The target was a Cyanovirin-N domain-containing protein from Trichophyton.

Target sequence: MSFHQSAQGVRLEDDHVLVAELRNDNGDYVTARLDLNSVLGNFNGNFSWGERDFSNSACNIRLQFDEAINLPILRATLTTSSGDQVARDVNLAERITNKNGCFELQ

Starting minibinder: SEAEFMLAMVDEMAREAAPEDKPDVAKYQRKYKNFLRALEEGERERAIAIAHNLIHVIKESLSGPMAEKSRRQAQEFLARLEAYLEALKAQ

The predicted pose of the binder on its target:
């Protein structure tokens, strides 16, 4: 199950650290952190799971948690290797889950 | 080397920046170090993308308010970075 359904206070810190209070198996909310630079890269202007350091060639990085669609969308302007600035987004819920109060990449 | 000189330059900028400029200059410092690391790892295309991104970020900062000393340092660093990137791409 994706993390956003059992999370509170979902936000970014330092442009690349996903932070939330996640519900654990006891029902308690605990602070969890995941450095998105450890799991997400920029492959020539596209977000790429399983790569690293996306924020190194990005700007205007923000997390939008749209209440209407209830999805944690990471948005950024990614720089291509030719120097172009391209607007991209990625749904963090597609690969990140809550496992007992911790972020886990699926 | 030019890379080492530029590293010393951005480190000095970070040390000397006025409080209002410190977040931006810390970003330049971090991105430049990541650029050098990508080069050391042989990740040429990723390094080029980082350098382009850093150039863009510095230009955005220069288009807004900035303390005079930080502005002059950023302009000098930007000019050197642009030249270095062009030399790198010509290889």
């Amino acid at each position: 199950m994706s993390f956003h359904q059992s999370a509170q206070g979902v936000r970014l810190e330092d442009d690349h650290v996903l932070v939330a209070e996640l519900r654990n198996d006891n029902g308690d909310y605990v602070t969890a952190r995941l450095d998105l630079n450890s799991v997400l890269g920029n492959f020539n202007g596209n977000f790429s799971w399983g790569e690293r350091d996306f924020s190194n060639s990005a700007c205007n990085i923000r997390l939008q948690f749209d209440e209407a669609i209830n999805l944690p969308i990471l948005r950024a302007t990614l720089t291509t290797s030719s120097g172009d600035q391209v607007a991209r987004d990625v749904n963090l819920a597609e690969r990140i889950t809550n496992k007992n109060g911790c972020f886990e990449l699926q | 080397s030019e890379a080492e000189f530029m590293l010393a330059m951005v480190d000095e900028m970070a040390r000397e920046a006025a409080p209002e400029d410190k977040p931006d200059v810390a970003k330049y410092q971090r991105k430049y170090k990541n650029f050098l690391r990508a080069l050391e790892e042989g990740e040429r295309e990723r390094a080029i993308a980082i350098a382009h991104n850093l150039i863009h970020v510095i230009k955005e900062s220069l288009s807004g308010p900035m303390a005079e000393k930080s502005r002059r340092q950023a302009q000098e660093f930007l000019a050197r970075l642009e030249a270095y990137l062009e030399a790198l791409k010509a290889q």

Every structure and binding outcome here came from computation, not measurement.

## N34→D + I50→L

This mutant seemed, in the prediction, to bind far less strongly than the starting design. The binder's N34, on helix 2, had hydrogen-bonded to target N56, while I50, on helix 3, lay against the same residue. The mutant could not be placed reliably on the target, so there were no new contacts to read. Either the added charge or the reshaped hydrophobic side chain may have spoiled the fit around N56.

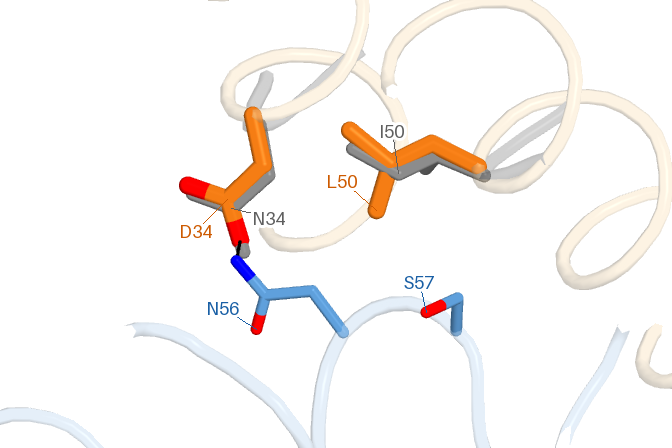
I50→L and N34→D near target N56 and S57, with old side chains gray, new ones orange and target residues blue. The close-ups each come from a single predicted structure, whose polar contacts are dashed; the description keeps to bonds found in a majority of the models.

## I48→N + H56→F

For this pair of helix 3 edits, predicted binding showed a gain over the starting design. Binder position 48 only grazed target S81 before and after. H56 had rested on target Q85, and F56 reached target C59 as well. The more hydrophobic ring was the likelier contributor, though neither edit was tested alone. Both were carried forward.

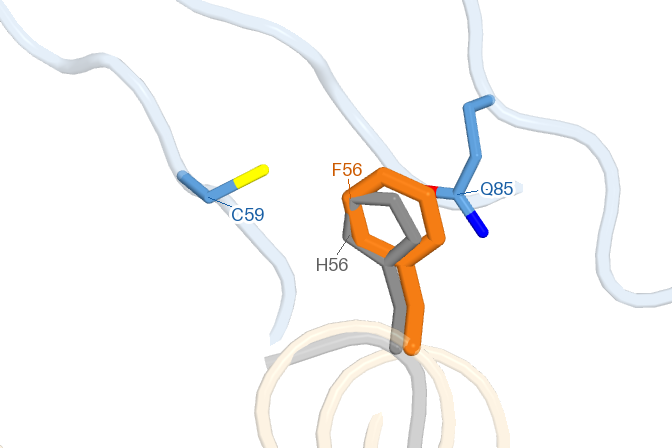
H56→F with target C59 and Q85.

## P23→H

P23→H was predicted to be about neutral for binding. Neither proline nor histidine at this helix 2 position kept up any contact with the target, and the edit was not kept.

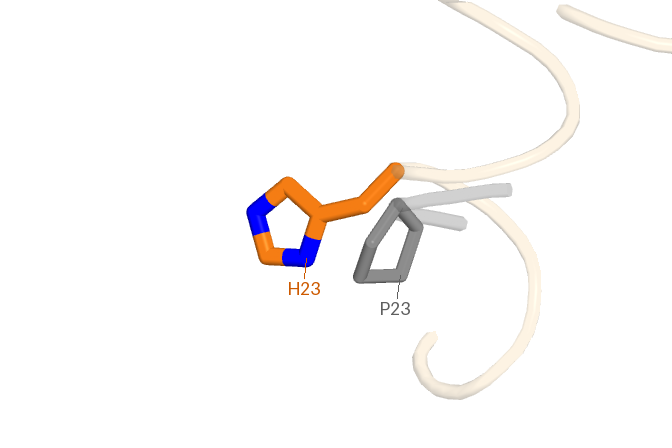
P23→H, with no target residue near enough to draw.

## N34→R + E45→R

As modelled, this mutant appeared to bind about as strongly as the best design so far. On helix 2, R34 still lay against target N56 but exchanged the hydrogen bond to it for a salt bridge with target D53. On helix 3, R45 stayed against target S81, as the glutamate had, now hydrogen-bonding through its own backbone. The exchanges may have roughly cancelled, and neither edit was retained.

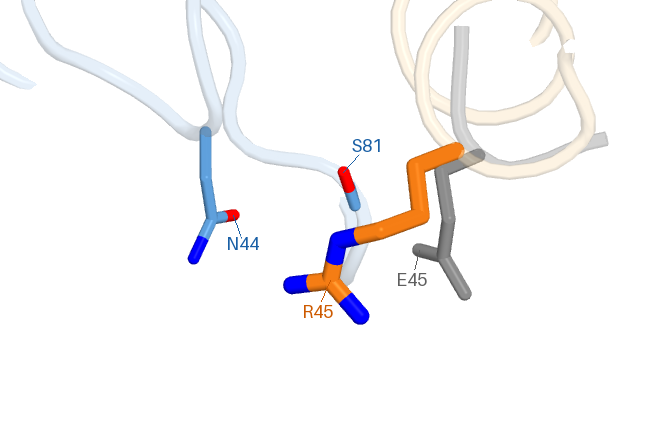
E45→R with target N44 and S81.

## A49→N + I50→L

The computed result for binding was a large loss relative to the best design so far. On helix 3, A49 had sat just within reach of target S57, T79, T80 and S81, and I50 had leaned on target N56. No trustworthy bound arrangement emerged for the mutant. Asparagine may have been too large for the alanine's space, but I50→L had now featured in two heavy losses and was equally suspect.

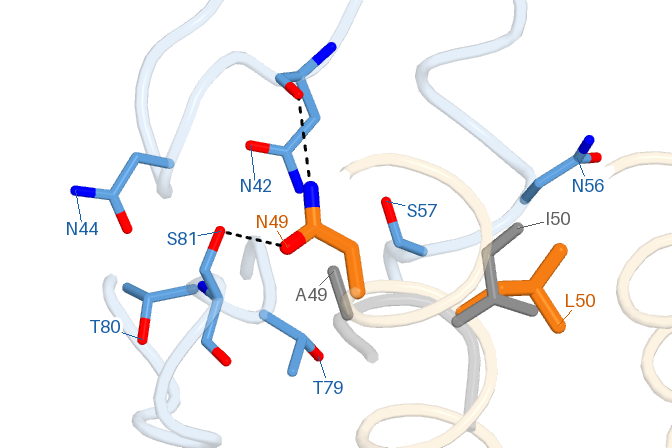
A49→N and I50→L among target N42, N44, N56, S57, T79, T80 and S81.

## K31→W + R46→A

K31→W + R46→A was a large loss for predicted binding. The binder's K31, on helix 2, had hydrogen-bonded to the target backbone at S55, N56 and A58, whereas R46, on helix 3, had no persistent partner. The mutant's position on the target was uncertain. A bulky indole cannot mimic a flexible amine reaching into backbone carbonyls, which suggested K31→W as the cause without isolating it.

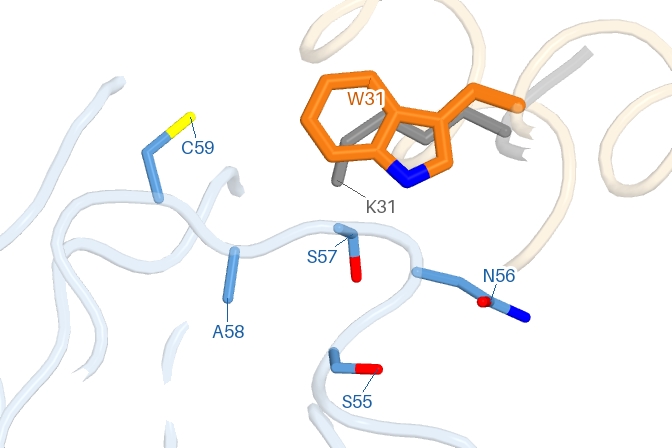
K31→W beside target S55, N56, S57, A58 and C59.

## K31→W + N53→W

The prediction suggested that this mutant bound far less strongly than the best design so far. Besides the lysine that had bonded to the target backbone, it lacked N53 of helix 3, which had nestled against target S57, A58 and T79 and hydrogen-bonded to T79. No dependable complex was obtained. Tryptophan might have crowded that site, but with K31→W also present, the cost of N53→W could not be judged.

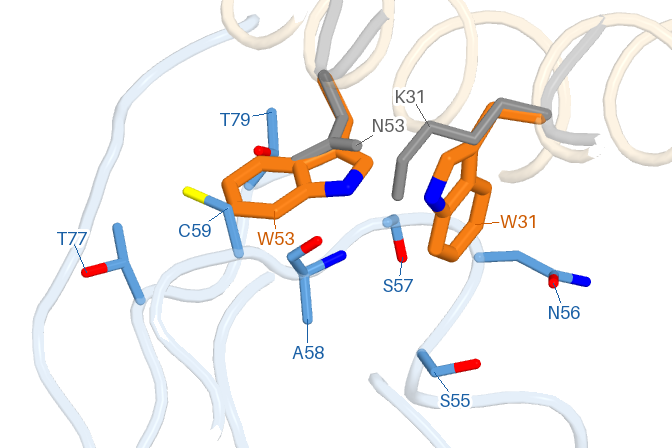
N53→W and K31→W laid onto the earlier design's pose, with target S55 to C59, T77 and T79.

## R46→L

Here the binding prediction came out as a loss against the best design so far. Neither residue at binder position 46 held a steady contact, but elsewhere the binder's E41 lost its salt bridge to target R52, while its N48 gained a hydrogen bond to the backbone of target S81. The effect may therefore have been indirect, with the salt bridge worth more than the new bond.

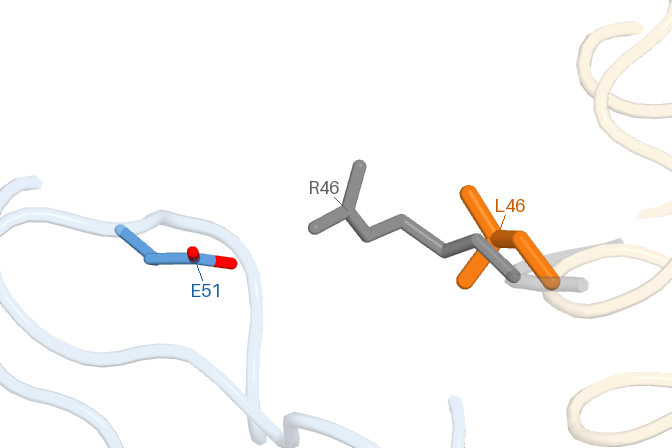
R46→L with target E51.

## H52→Y

H52→Y was a gain for predicted binding. The histidine, on helix 3, had touched only target G83, and tyrosine spread across target S81, S82 and G83. Such small residues leave the backbone exposed, probably offering a good surface for a larger ring. The edit joined the best design so far.

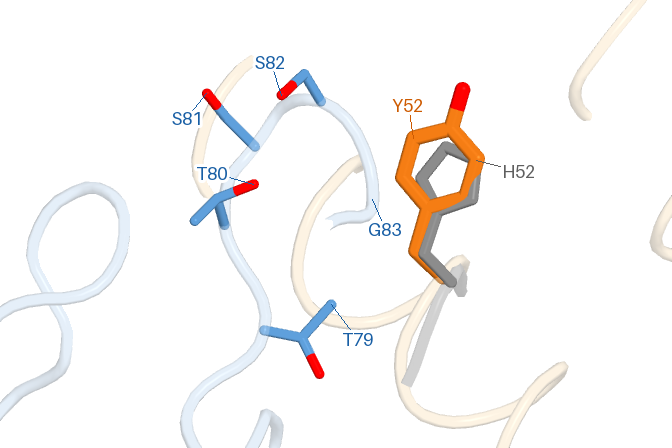
H52→Y with target T79, T80, S81, S82 and G83.

## K69→G

The K69→G mutant seemed, by computation, to bind about as well as the best design so far. This helix 4 position had no lasting contact with the target in either form, and the lysine stayed.

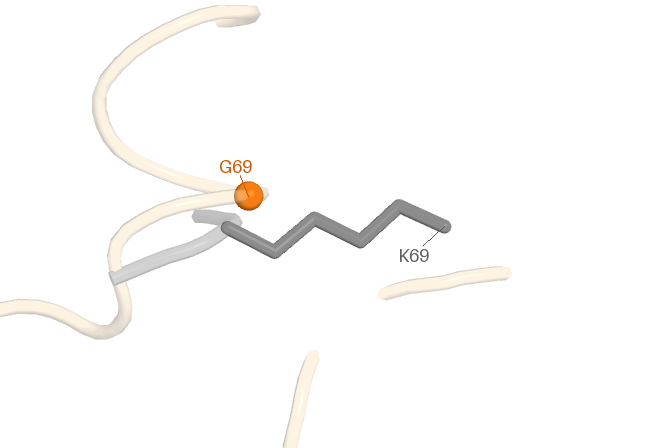
K69→G, with no target residue close enough to show.

## R30→Y + N53→I

Modelled binding for this pair fell far below that of the best design so far. R30, on helix 2, had not engaged the target consistently. The binder's N53 had fitted against target S57, A58 and T79, hydrogen-bonding to T79 and the A58 backbone. The mutant found no convincing placement. A branched, nonpolar isoleucine plausibly suited this polar site poorly, although R30→Y could have contributed.

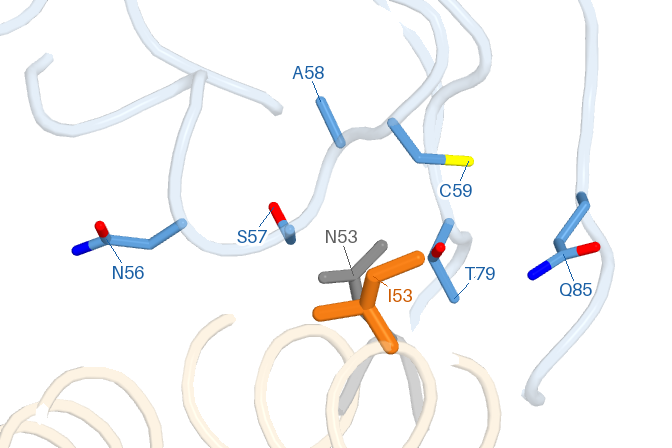
N53→I with target N56, S57, A58, C59, T79 and Q85.

## R46→M + N48→L

R46→M + N48→L was a predicted gain for binding. In the best design so far, the binder's R46 had sat close to target R52, positive charge against positive charge. Methionine was neutral and only brushed target R52 and D53. L48 lay on target S81, as the asparagine had. Relief of repulsion was a reasonable explanation, but leucine also favors a helix more than asparagine does, and the earlier R46→L had shown that removing the charge did not guarantee a gain. Both edits were carried forward.

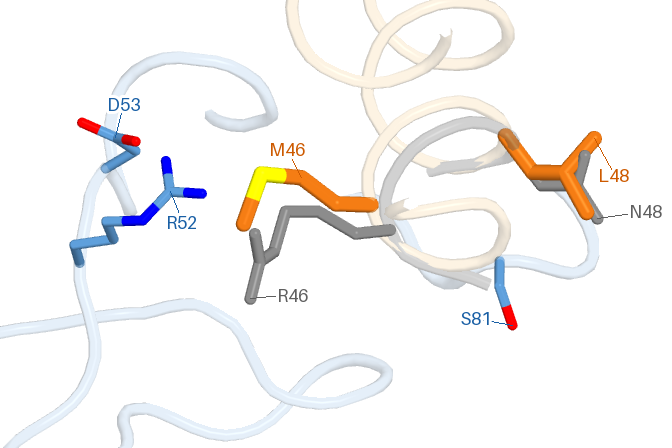
R46→M and N48→L with target R52, D53 and S81.

## E43→R

This mutant appeared in the model to bind less strongly than the best design so far. E43, in the loop between binder helices 2 and 3, had formed a salt bridge with target R52. Arginine made only glancing contact with target R52 and D53. Reversing the charge most likely cost a useful attraction, and the glutamate stayed.

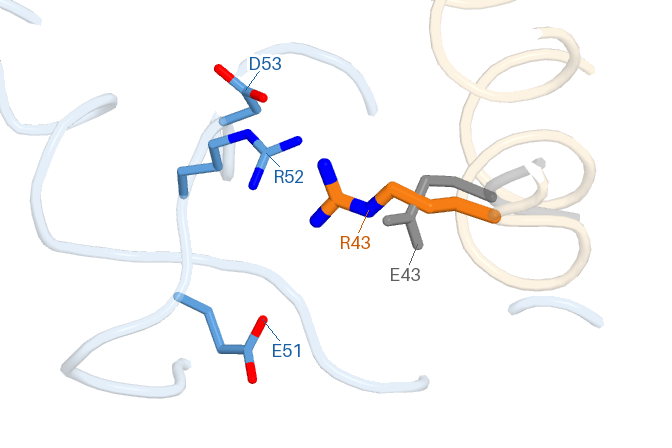
E43→R with target E51, R52 and D53.

## I50→H

The outcome for predicted binding was a large loss relative to the best design so far. Histidine still rested on target N56, as isoleucine had, and even added a hydrogen bond to it, while the binder's E45 picked up contact with target F43. The contacts thus did not explain the loss. Burying a polar ring in a space suited to isoleucine may have cost more than the bond returned.

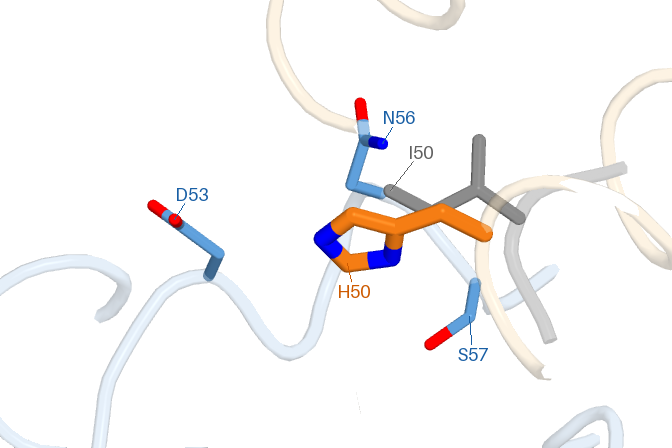
I50→H with target D53, N56 and S57.

## M46→H + N53→H

M46→H + N53→H was computed to be roughly binding-neutral. Where methionine had skimmed target R52 and D53, H46 settled on D53 and hydrogen-bonded to target S57. H53 kept the asparagine's contact with target S57, A58 and T79 but lost the hydrogen bond to T79. That bond was apparently dispensable here, perhaps because one edit compensated for the other. Neither was kept.

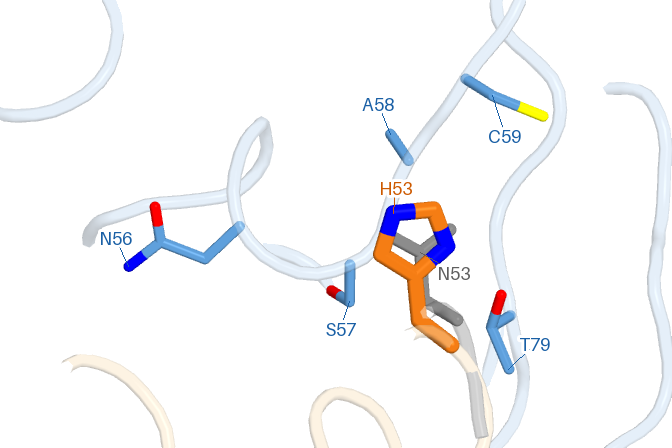
N53→H with target N56, S57, A58, C59 and T79.

## M46→V + Y52→F

This mutant looked, in the prediction, to bind more weakly than the best design so far. Valine gave up methionine's light touch on target R52 and D53, while phenylalanine covered target S81, S82 and G83 just as tyrosine had. Valine's shorter reach, its lower helix propensity or the missing tyrosine hydroxyl could each have been responsible.

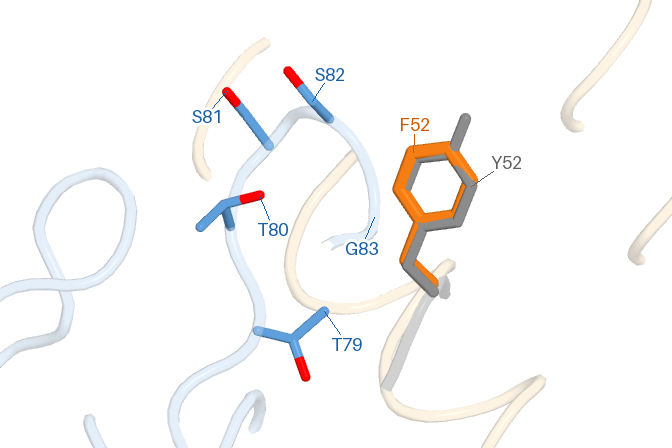
Y52→F with target T79, T80, S81, S82 and G83.

## A51→G

A51→G was a gain for modelled binding and was kept. Neither residue at this helix 3 position made sustained contact with the target, so the contacts offered no explanation. Glycine usually destabilizes a helix, and the idea that it let its neighbors I50 and Y52 settle better was only a guess.

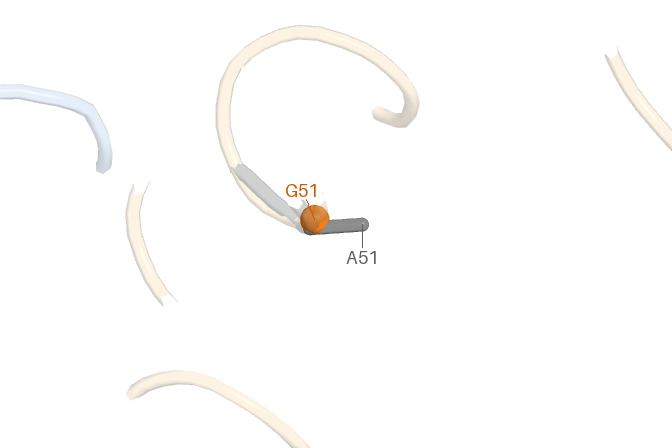
A51→G, with no target residue within drawing range.

## The resulting design

The A51→G mutant was the best overall, with far better predicted binding than the start. It differed from the starting design by R46→M + I48→L + A51→G + H52→Y + H56→F, all on helix 3, and its interface was predicted with confidence.

Final sequence: SEAEFMLAMVDEMAREAAPEDKPDVAKYQRKYKNFLRALEEGEREMALAIGYNLIFVIKESLSGPMAEKSRRQAQEFLARLEAYLEALKAQ

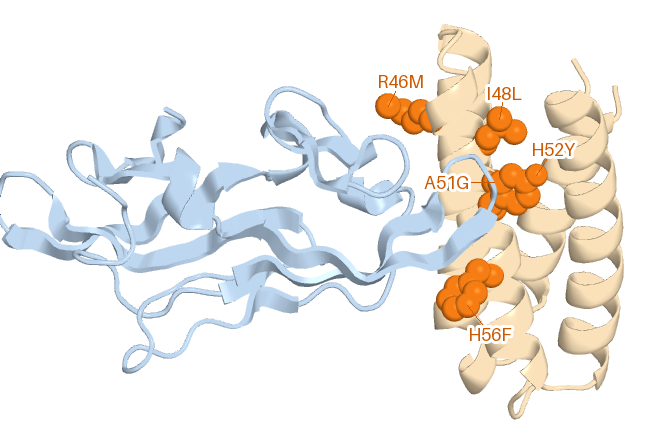
The whole final complex, with the target pale blue, the binder pale orange and side chains that differ from the start as orange spheres.

## What the target wanted

The predictions favored a binder helix laid along the target's small, mostly polar residues, with aromatic rings covering them: tyrosine at binder position 52 over target S81 to G83, and phenylalanine at 56 against target C59 and Q85. Only the tyrosine's benefit was shown in isolation. The binder's L48 and hydrogen-bonding E45 met target S81, while its I50 and hydrogen-bonding N34 held target N56. Binder position 53 appeared to suit a polar side chain against target S57 and T79, either asparagine or, alongside H46, histidine. Around target R52, the favored arrangement was acidic E41 and E43 on the binder with a neutral, flexible M46. Glycine was preferred to alanine at binder position 51, for no evident reason.

The clearest things to avoid in the binder were histidine at 50, arginine at 43 and leucine at 46, each of which lowered predicted binding on its own. Leucine at 50, tryptophan at 31, aspartate at 34, asparagine at 49, and tryptophan or isoleucine at 53 also warranted caution, although their large predicted losses all came in pairs of edits.